# Shaping a minibinder against a NOP52 variant

The target is a nucleolar protein NOP52 variant from Hypocreales.

Target sequence: MAATALPFIRNLASSNSKLRTQSISTLESYLSTRQTLPRDEAQKLWTGLFYALWMSDRARAQQHLADRIASLAPPDAGLESWYASFWEVISRQWSSIDALRLDKFLLLVRRLLAAQVRWAVRSGEFGLVAGVLKC

Starting binder: DDDDSERDRLKDLSDEDEELLMKILNELVSIIKSSKAFSRRSGSNGRASLLLAFFADFKDLDELFEFVLDIIIEDDKK

In silico complex, binder last:
Amino acid sequence: MAATALPFIRNLASSNSKLRTQSISTLESYLSTRQTLPRDEAQKLWTGLFYALWMSDRARAQQHLADRIASLAPPDAGLESWYASFWEVISRQWSSIDALRLDKFLLLVRRLLAAQVRWAVRSGEFGLVAGVLKC
Amino acid sequence: DDDDSERDRLKDLSDEDEELLMKILNELVSIIKSSKAFSRRSGSNGRASLLLAFFADFKDLDELFEFVLDIIIEDDKK
């Protein structure tokens, strides 16, 4: 509905790693109660998370951050919107990823696909995974 | 050694888990084929470029198979 004005989203892209970490923790709490998640809101959250990973410099930190981001999820009722929005945002941003950053975003994509497969396994709703990827 | 490990893991799968593995793999292969066809018609689709780059990051279809199998086996351990 309304565009989110949540201040923690701006801090996801901060050059200050402490602010990024705090913002991810806030986002985790925010998501945990969102039974419904509008696609435009989910895309803004994913854009912030995209830049949080973009700003991460060190390989070990990148792995931990990718794992942390992939573990973020609303309740299952919101997962279709959440994962569809991930693929929309990463697809839209894909051409902007330079060679130096490619590996960390490939890692994130692998982790997010794993999360979707886990969702399909526990739900038995296999077609939702494929439908999300094709959109 | 890798061949023996793969066979042992397959032996432990239930019929339901084996069916699930094949359904997921078939969907992923379908997406790869669709991405290749779409990319030939349009060079500007970010989704197709992403998916082709992502699946090219797997060494071969065996690695993709192990990726899905690991997830299913991990779920069974719960």

Every structure and binding outcome here is a computed prediction, with no laboratory measurement behind it.

## Helix 2 and the target's C-terminal end

Design 1. Does Ile31Val improve or worsen binding to the target?

Prediction: It improves it. On the binder's helix 2, Ile31 rests against target Leu133 and Lys134. Valine keeps both and adds Ala130, while binder Ser30 gains a hydrogen bond to Lys134. The shorter side chain may let the helix settle closer. This becomes the running best.

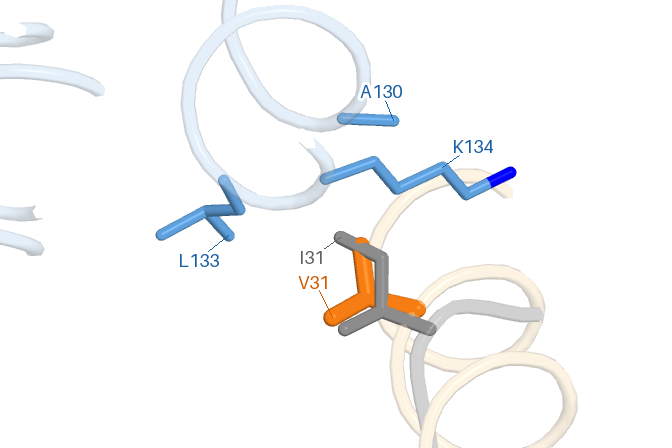
Ile31Val beside target Ala130, Leu133 and Lys134, with the old side chain gray, the new one orange and target residues blue. These views use one predicted model apiece and draw its polar contacts as dashes; a bond that most other predictions lack is treated as absent in the text.

## The faces of helices 3 and 4

Design 2. Is Leu50Ser/Phe54Glu/Asp57Tyr likely to hurt the interaction?

Prediction: Yes, badly, and the binder can no longer be placed reliably. In the running best, these helix 3 positions cover a largely hydrophobic strip of the target: Leu50 meets Trp87, Ile90, Ser91 and Trp94, Phe54 meets Val109, Arg110 and Leu113, and Asp57 forms a salt bridge with Arg110. Polar replacements at 50 and 54 probably suit it poorly, though no one mutation can be blamed.

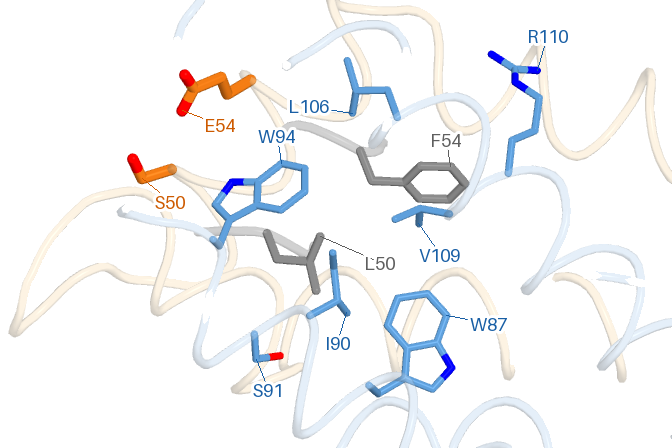
Leu50Ser and Phe54Glu, overlaid on the earlier pose, near target Trp87, Ile90, Trp94, Val109 and Arg110.

Design 3. Say we engineer Phe67Gln into the binder. Gain, loss, or no real change?

Prediction: A large loss, with no dependable binding pose. From helix 4, Phe67 lies against target Arg110, Leu113 and Ala114. Glutamine presumably cannot replace the ring's broad nonpolar surface.

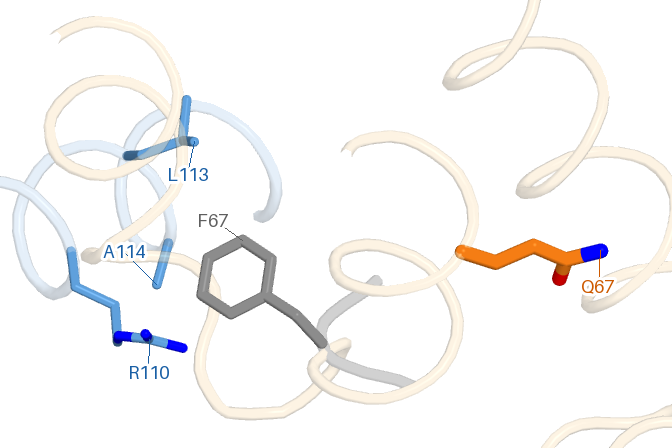
Phe67Gln, overlaid on the earlier pose, with target Arg110, Leu113 and Ala114.

Design 4. Is binding better or worse with Gly46Pro?

Prediction: Far better. Gly46, on helix 3, only grazes target Ser91 and Trp94, whereas proline sits against Ser91. Binder Phe38 and Arg47 gain packing with target Cys135, although Arg47 loses a hydrogen bond to its backbone. These shifts seem modest for such a gain, so proline may also help by stiffening the backbone. This is the new running best.

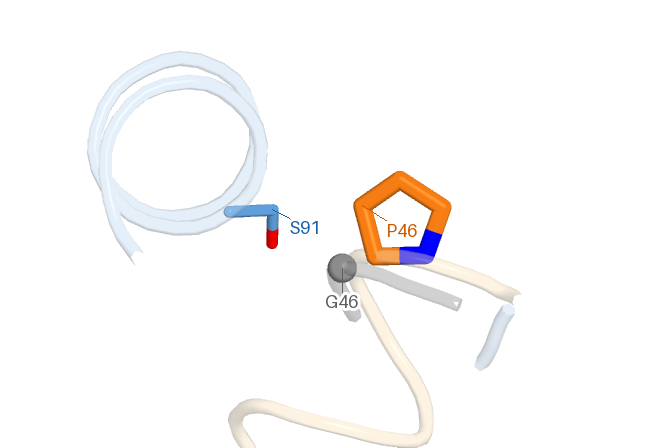
Gly46Pro next to target Ser91.

Design 5. Would Val31Trp/Ala48Met/Ile71Phe harm the interaction?

Prediction: Yes, severely, leaving the binder's placement uncertain. Before the change, Val31 fits against target Ala130, Leu133 and Lys134, Ala48 on helix 3 skims Cys135, and Ile71 on helix 4 meets Ala114 and Val117. All three side chains grow, so crowding is plausible, but their effects cannot be separated.

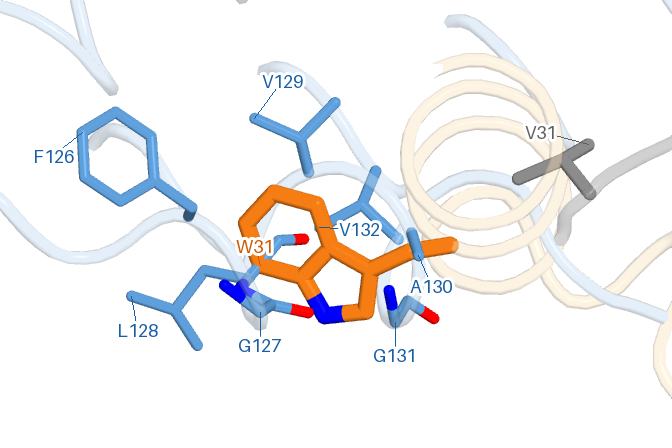
Val31Trp, overlaid on the earlier pose, beside the target stretch from Phe126 to Val132.

Design 6. Suppose we introduce Leu50Val. Gain, loss, or no real change?

Prediction: A large loss. Valine still reaches target Ile90, Ser91 and Trp94 but loses leucine's contact with Trp87. Binder Phe38 also leaves target Cys135, and binder Arg47 loses packing with Ser91. In this setting, the shorter side chain seems to leave the patch underfilled.

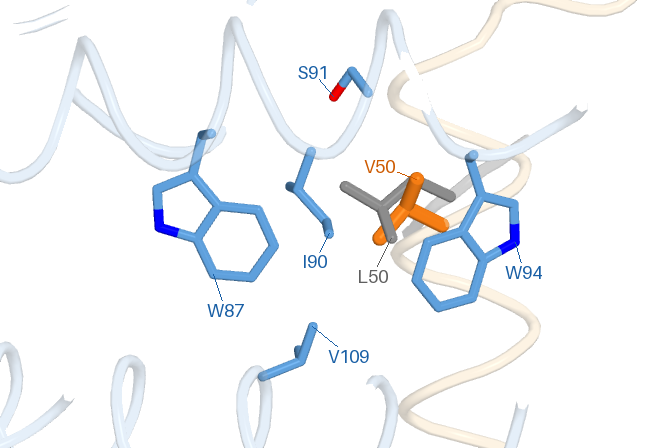
Leu50Val among target Trp87, Ile90, Ser91, Trp94 and Val109.

## Polar positions and their hydrophobic neighbors

Design 7. Does Glu27Arg strengthen or weaken binding?

Prediction: It weakens it greatly, and no trustworthy pose emerges. Glu27, on helix 2, lies against target Phe126 and Ala130. Arginine is longer and reverses the charge, but no salt bridge is at stake, and the old contacts do not explain so large a drop.

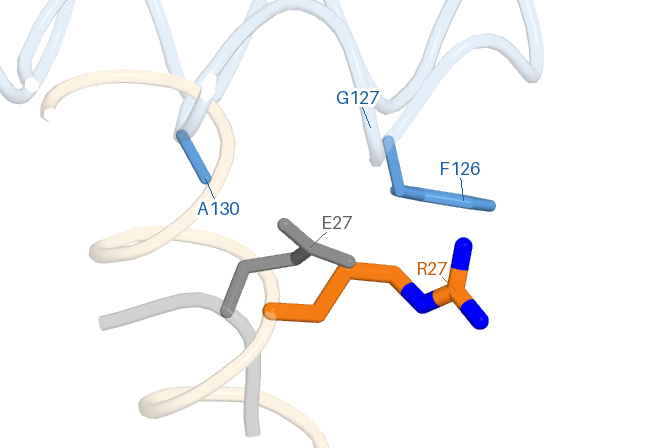
Glu27Arg, overlaid on the earlier pose, near target Phe126, Gly127 and Ala130.

Design 8. Is Asp57Gln likely to hurt?

Prediction: No, the interaction probably stays the same. Glutamine keeps aspartate's contact with target Leu106 but gives up the salt bridge to Arg110, as does binder Glu63. Binder Phe54 picks up Leu106, while Pro46 and Leu50 slip away from target Ser91. The salt bridges appear dispensable, perhaps because water competes for those charges. The running best is unchanged.

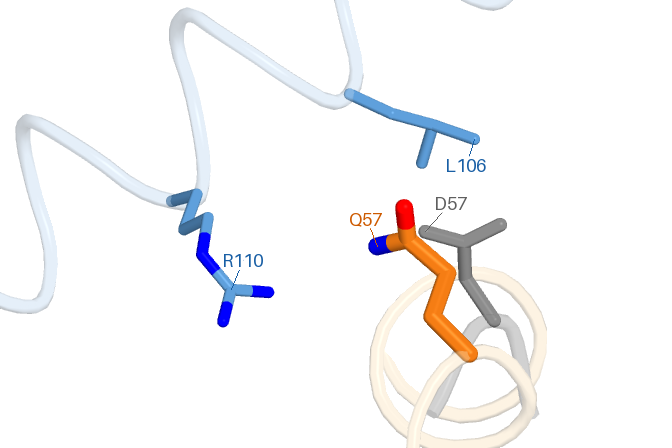
Asp57Gln with target Leu106 and Arg110.

Design 9. Say we combine Leu20Thr/Phe54Leu/Asp57Gln. Gain, loss, or no real change?

Prediction: A gain. On helix 2, Thr20 keeps leucine's contact with target Phe126 and adds Val121. Leu54 holds the ring's former partners, Val109, Arg110 and Leu113, and adds Trp87. Binder Phe58 reaches target Leu113 as binder Leu28 leaves it, and the Arg110 salt bridges again disappear, along with Pro46's contact with Ser91.

Since Asp57Gln alone looks neutral, better packing at 20 or 54 may be responsible, but neither is tested singly. All three mutations carry forward into the running best.

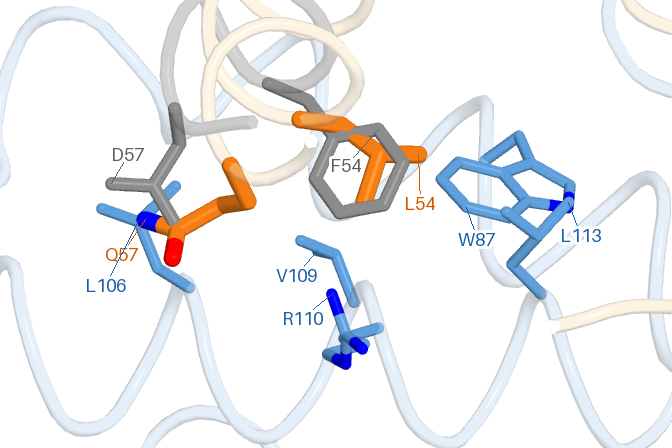
Phe54Leu and Asp57Gln with target Trp87, Leu106, Val109, Arg110 and Leu113.

Design 10. On this background, does Glu27Arg improve or worsen binding?

Prediction: Neither; it looks neutral. Here Glu27 touches target Phe126 and Val129 and hydrogen bonds to the Ala130 backbone. Arginine retains only Phe126, and binder Leu28 and Ser34 lose target Val129 and Lys134, respectively. The contacts do not reveal why the mutation is now tolerated. Glu27 stays.

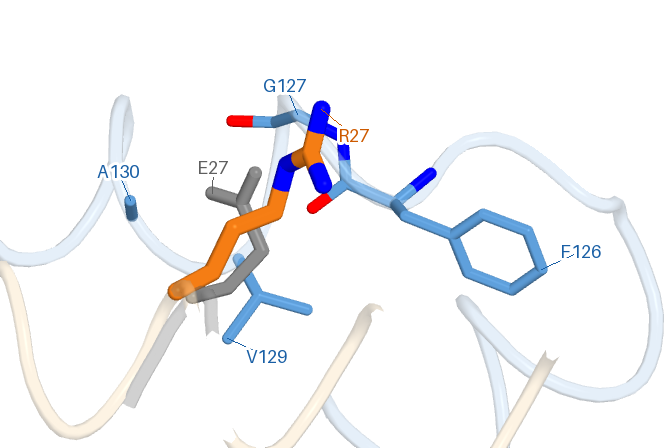
Glu27Arg near target Phe126, Gly127, Val129 and Ala130.

## The tryptophan patch and the interface rim

Design 11. Would Leu50Ser by itself damage the interaction?

Prediction: Yes, greatly. Leucine spans target Trp87, Ile90, Ser91 and Trp94, while serine merely brushes Trp94. Binder Glu27 and Ser34 lose contacts too. Serine is probably too small and polar for this patch, which may also account for part of the result in design 2.

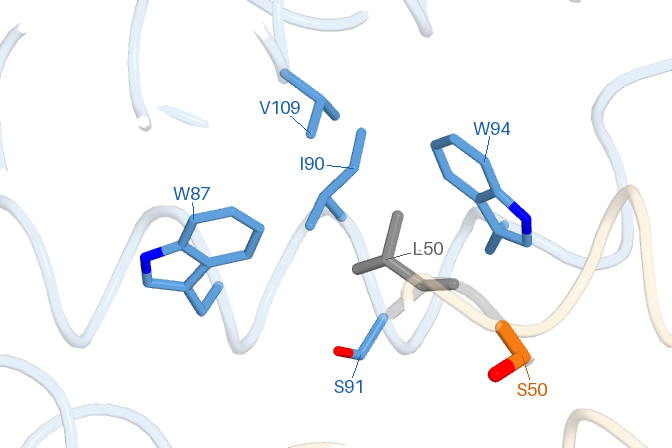
Leu50Ser among target Trp87, Ile90, Ser91, Trp94 and Val109.

Design 12. Suppose we make Asp75Glu. Gain, loss, or no real change?

Prediction: No real change. On helix 4, glutamate keeps aspartate's contact with target Val121 and stretches to Arg118, without forming a salt bridge. The extra reach seems to add little, and Asp75 stays.

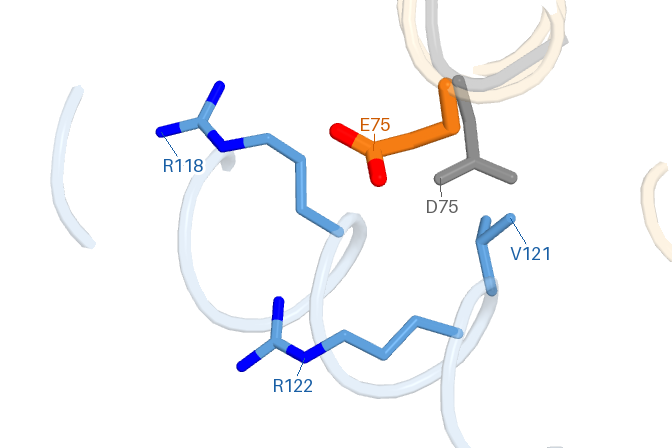
Asp75Glu beside target Arg118, Val121 and Arg122.

Design 13. Does Leu50Val help or hinder binding in the present running best?

Prediction: Neither; it comes out about even. Unlike in design 6, valine keeps all of leucine's partners, including target Trp87. Binder Pro46 regains Ser91, while binder Glu27 loses Val129 and its hydrogen bond to Ala130. The change at neighboring position 54 may let valine fit, though that is untested. Leu50 is retained.

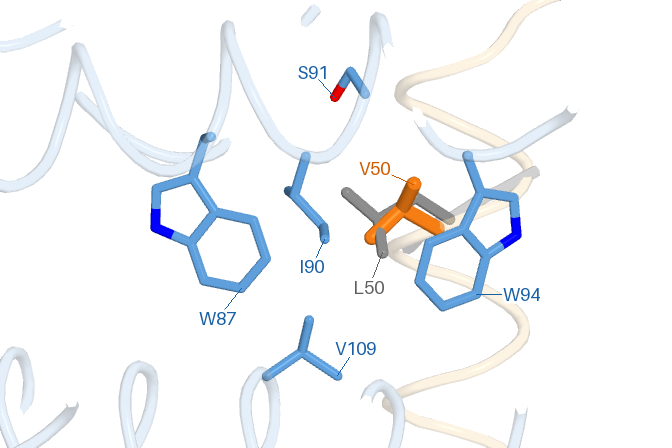
Leu50Val with target Trp87, Ile90, Ser91, Trp94 and Val109.

Design 14. Is Phe38Lys likely to hurt?

Prediction: No, binding probably holds steady. Phe38, on helix 2, leans on target Cys135, whereas lysine only grazes Lys134. Binder Arg47 loses packing with Cys135, and binder Leu28 with Val129. Covering the target's last residue apparently matters little. The running best stands.

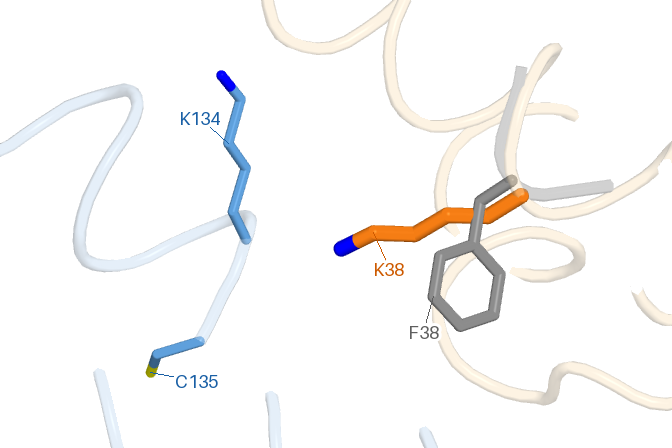
Phe38Lys near target Lys134 and Cys135.

Design 15. Say we engineer in Phe67Ile. Gain, loss, or no real change?

Prediction: A large loss. The ring covers target Arg110, Leu113 and Ala114, but isoleucine makes only glancing contact with Arg110. Binder Phe55 also loses Leu113, and Leu28 and Phe38 lose contacts farther away. Together with Phe67Gln, this suggests that the site needs the ring's size and shape as well as its hydrophobicity.

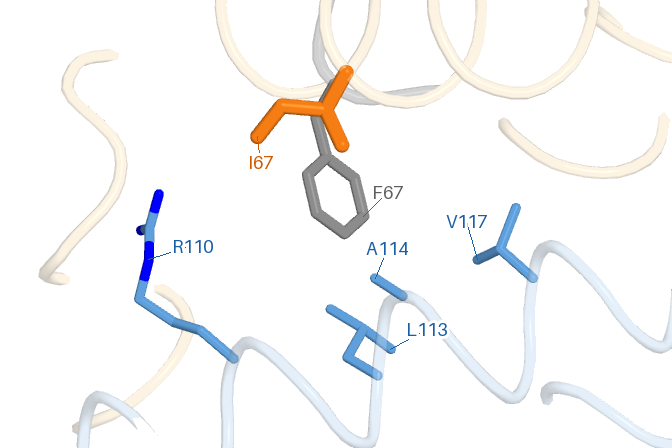
Phe67Ile with target Arg110, Leu113, Ala114 and Val117.

Design 16. Does Ser49Lys improve or worsen binding?

Prediction: Neither, as it looks neutral. Both side chains hardly reach target Trp94 from helix 3, so the lysine probably points toward solvent. Binder Phe38 and Arg47 lose packing with Cys135 at no evident cost. Ser49 stays.

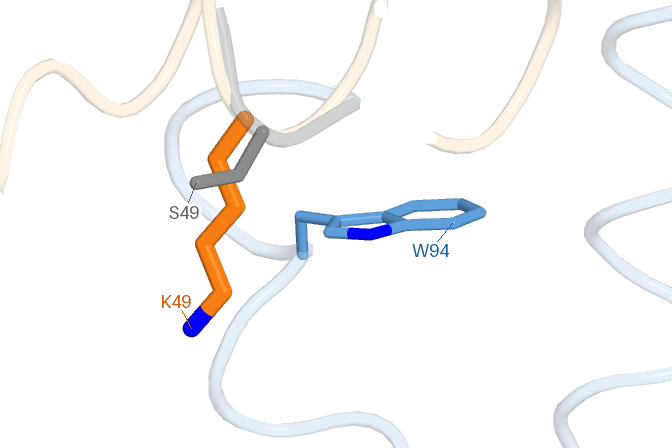
Ser49Lys beside target Trp94.

Design 17. Would Ile24Leu weaken the interaction?

Prediction: No, it probably stays the same. Ile24, on helix 2, meets target Val117, Ala120 and Phe126, and leucine keeps only Phe126. Binder Glu27 and Leu28 also lose Val129, and the hydrogen bond to Ala130 goes. The contacts do not explain why this costs so little. Ile24 is kept.

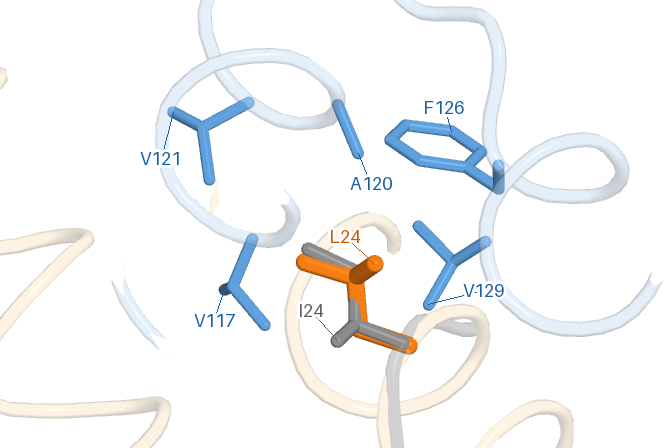
Ile24Leu among target Val117, Ala120, Val121, Phe126 and Val129.

Design 18. Suppose we add Ser5Arg/Leu51Met/Asp75Glu. Gain, loss, or no real change?

Prediction: No real change. Position 5, on helix 1, has no lasting target contact either way. On helix 3, Met51 adds target Trp87 to leucine's contact with Leu133, and Glu75 again reaches Arg118. Binder Pro46 gains packing with Ser91 as Arg47 loses it, and Glu27 drops its hydrogen bond. These small shifts may offset one another, and none of the mutations is kept.

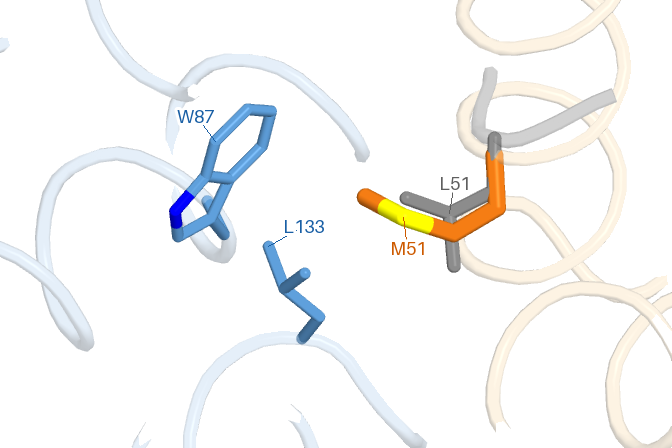
Leu51Met with target Trp87 and Leu133.

## The whole interface

The best overall is design 9, which carries Leu20Thr/Ile31Val/Gly46Pro/Phe54Leu/Asp57Gln. It has a confidently modelled interface and is predicted to bind far better than the starting binder.

Final binder: DDDDSERDRLKDLSDEDEETLMKILNELVSVIKSSKAFSRRSGSNPRASLLLALFAQFKDLDELFEFVLDIIIEDDKK

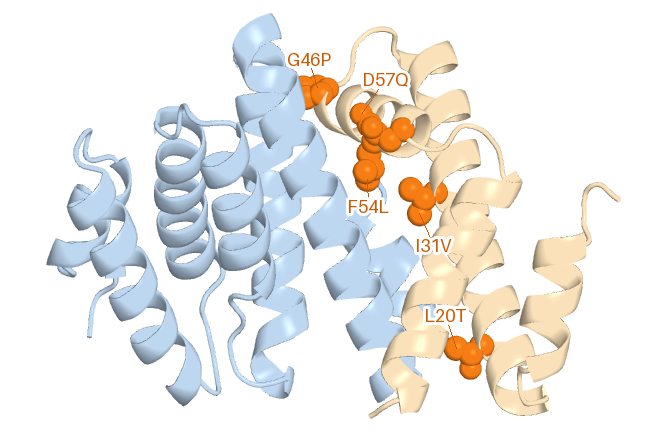
The final complex, with the target pale blue, the binder pale orange and side chains that differ from the start as orange spheres.

## What this target wants

The predictions favor well-fitted hydrophobic side chains on binder helices 2, 3 and 4. Position 67 does best with phenylalanine against target Arg110, Leu113 and Ala114. Position 50 needs a nonpolar side chain that spans target Trp87, Ile90 and Trp94, a job leucine does more consistently than valine. Valine at 31 and proline at 46 each improve predicted binding, while threonine at 20 and leucine at 54 are supported only as part of a combination.

The final model also has binder Ile71 against target Ala114 and Val117, and salt bridges from binder Arg47 to target Glu88 and from binder Glu74 to target Arg118, though none is tested alone. The salt bridges to target Arg110 look optional, and binder positions 24, 38, 49, 57 and 75 tolerate the replacements tried.

The predictions argue against serine at 50, glutamine or isoleucine at 67, and enlarging 31, 48 and 71 together. Arginine at 27 and valine at 50 call for caution, since each is predicted to be harmless in one background and very costly in another.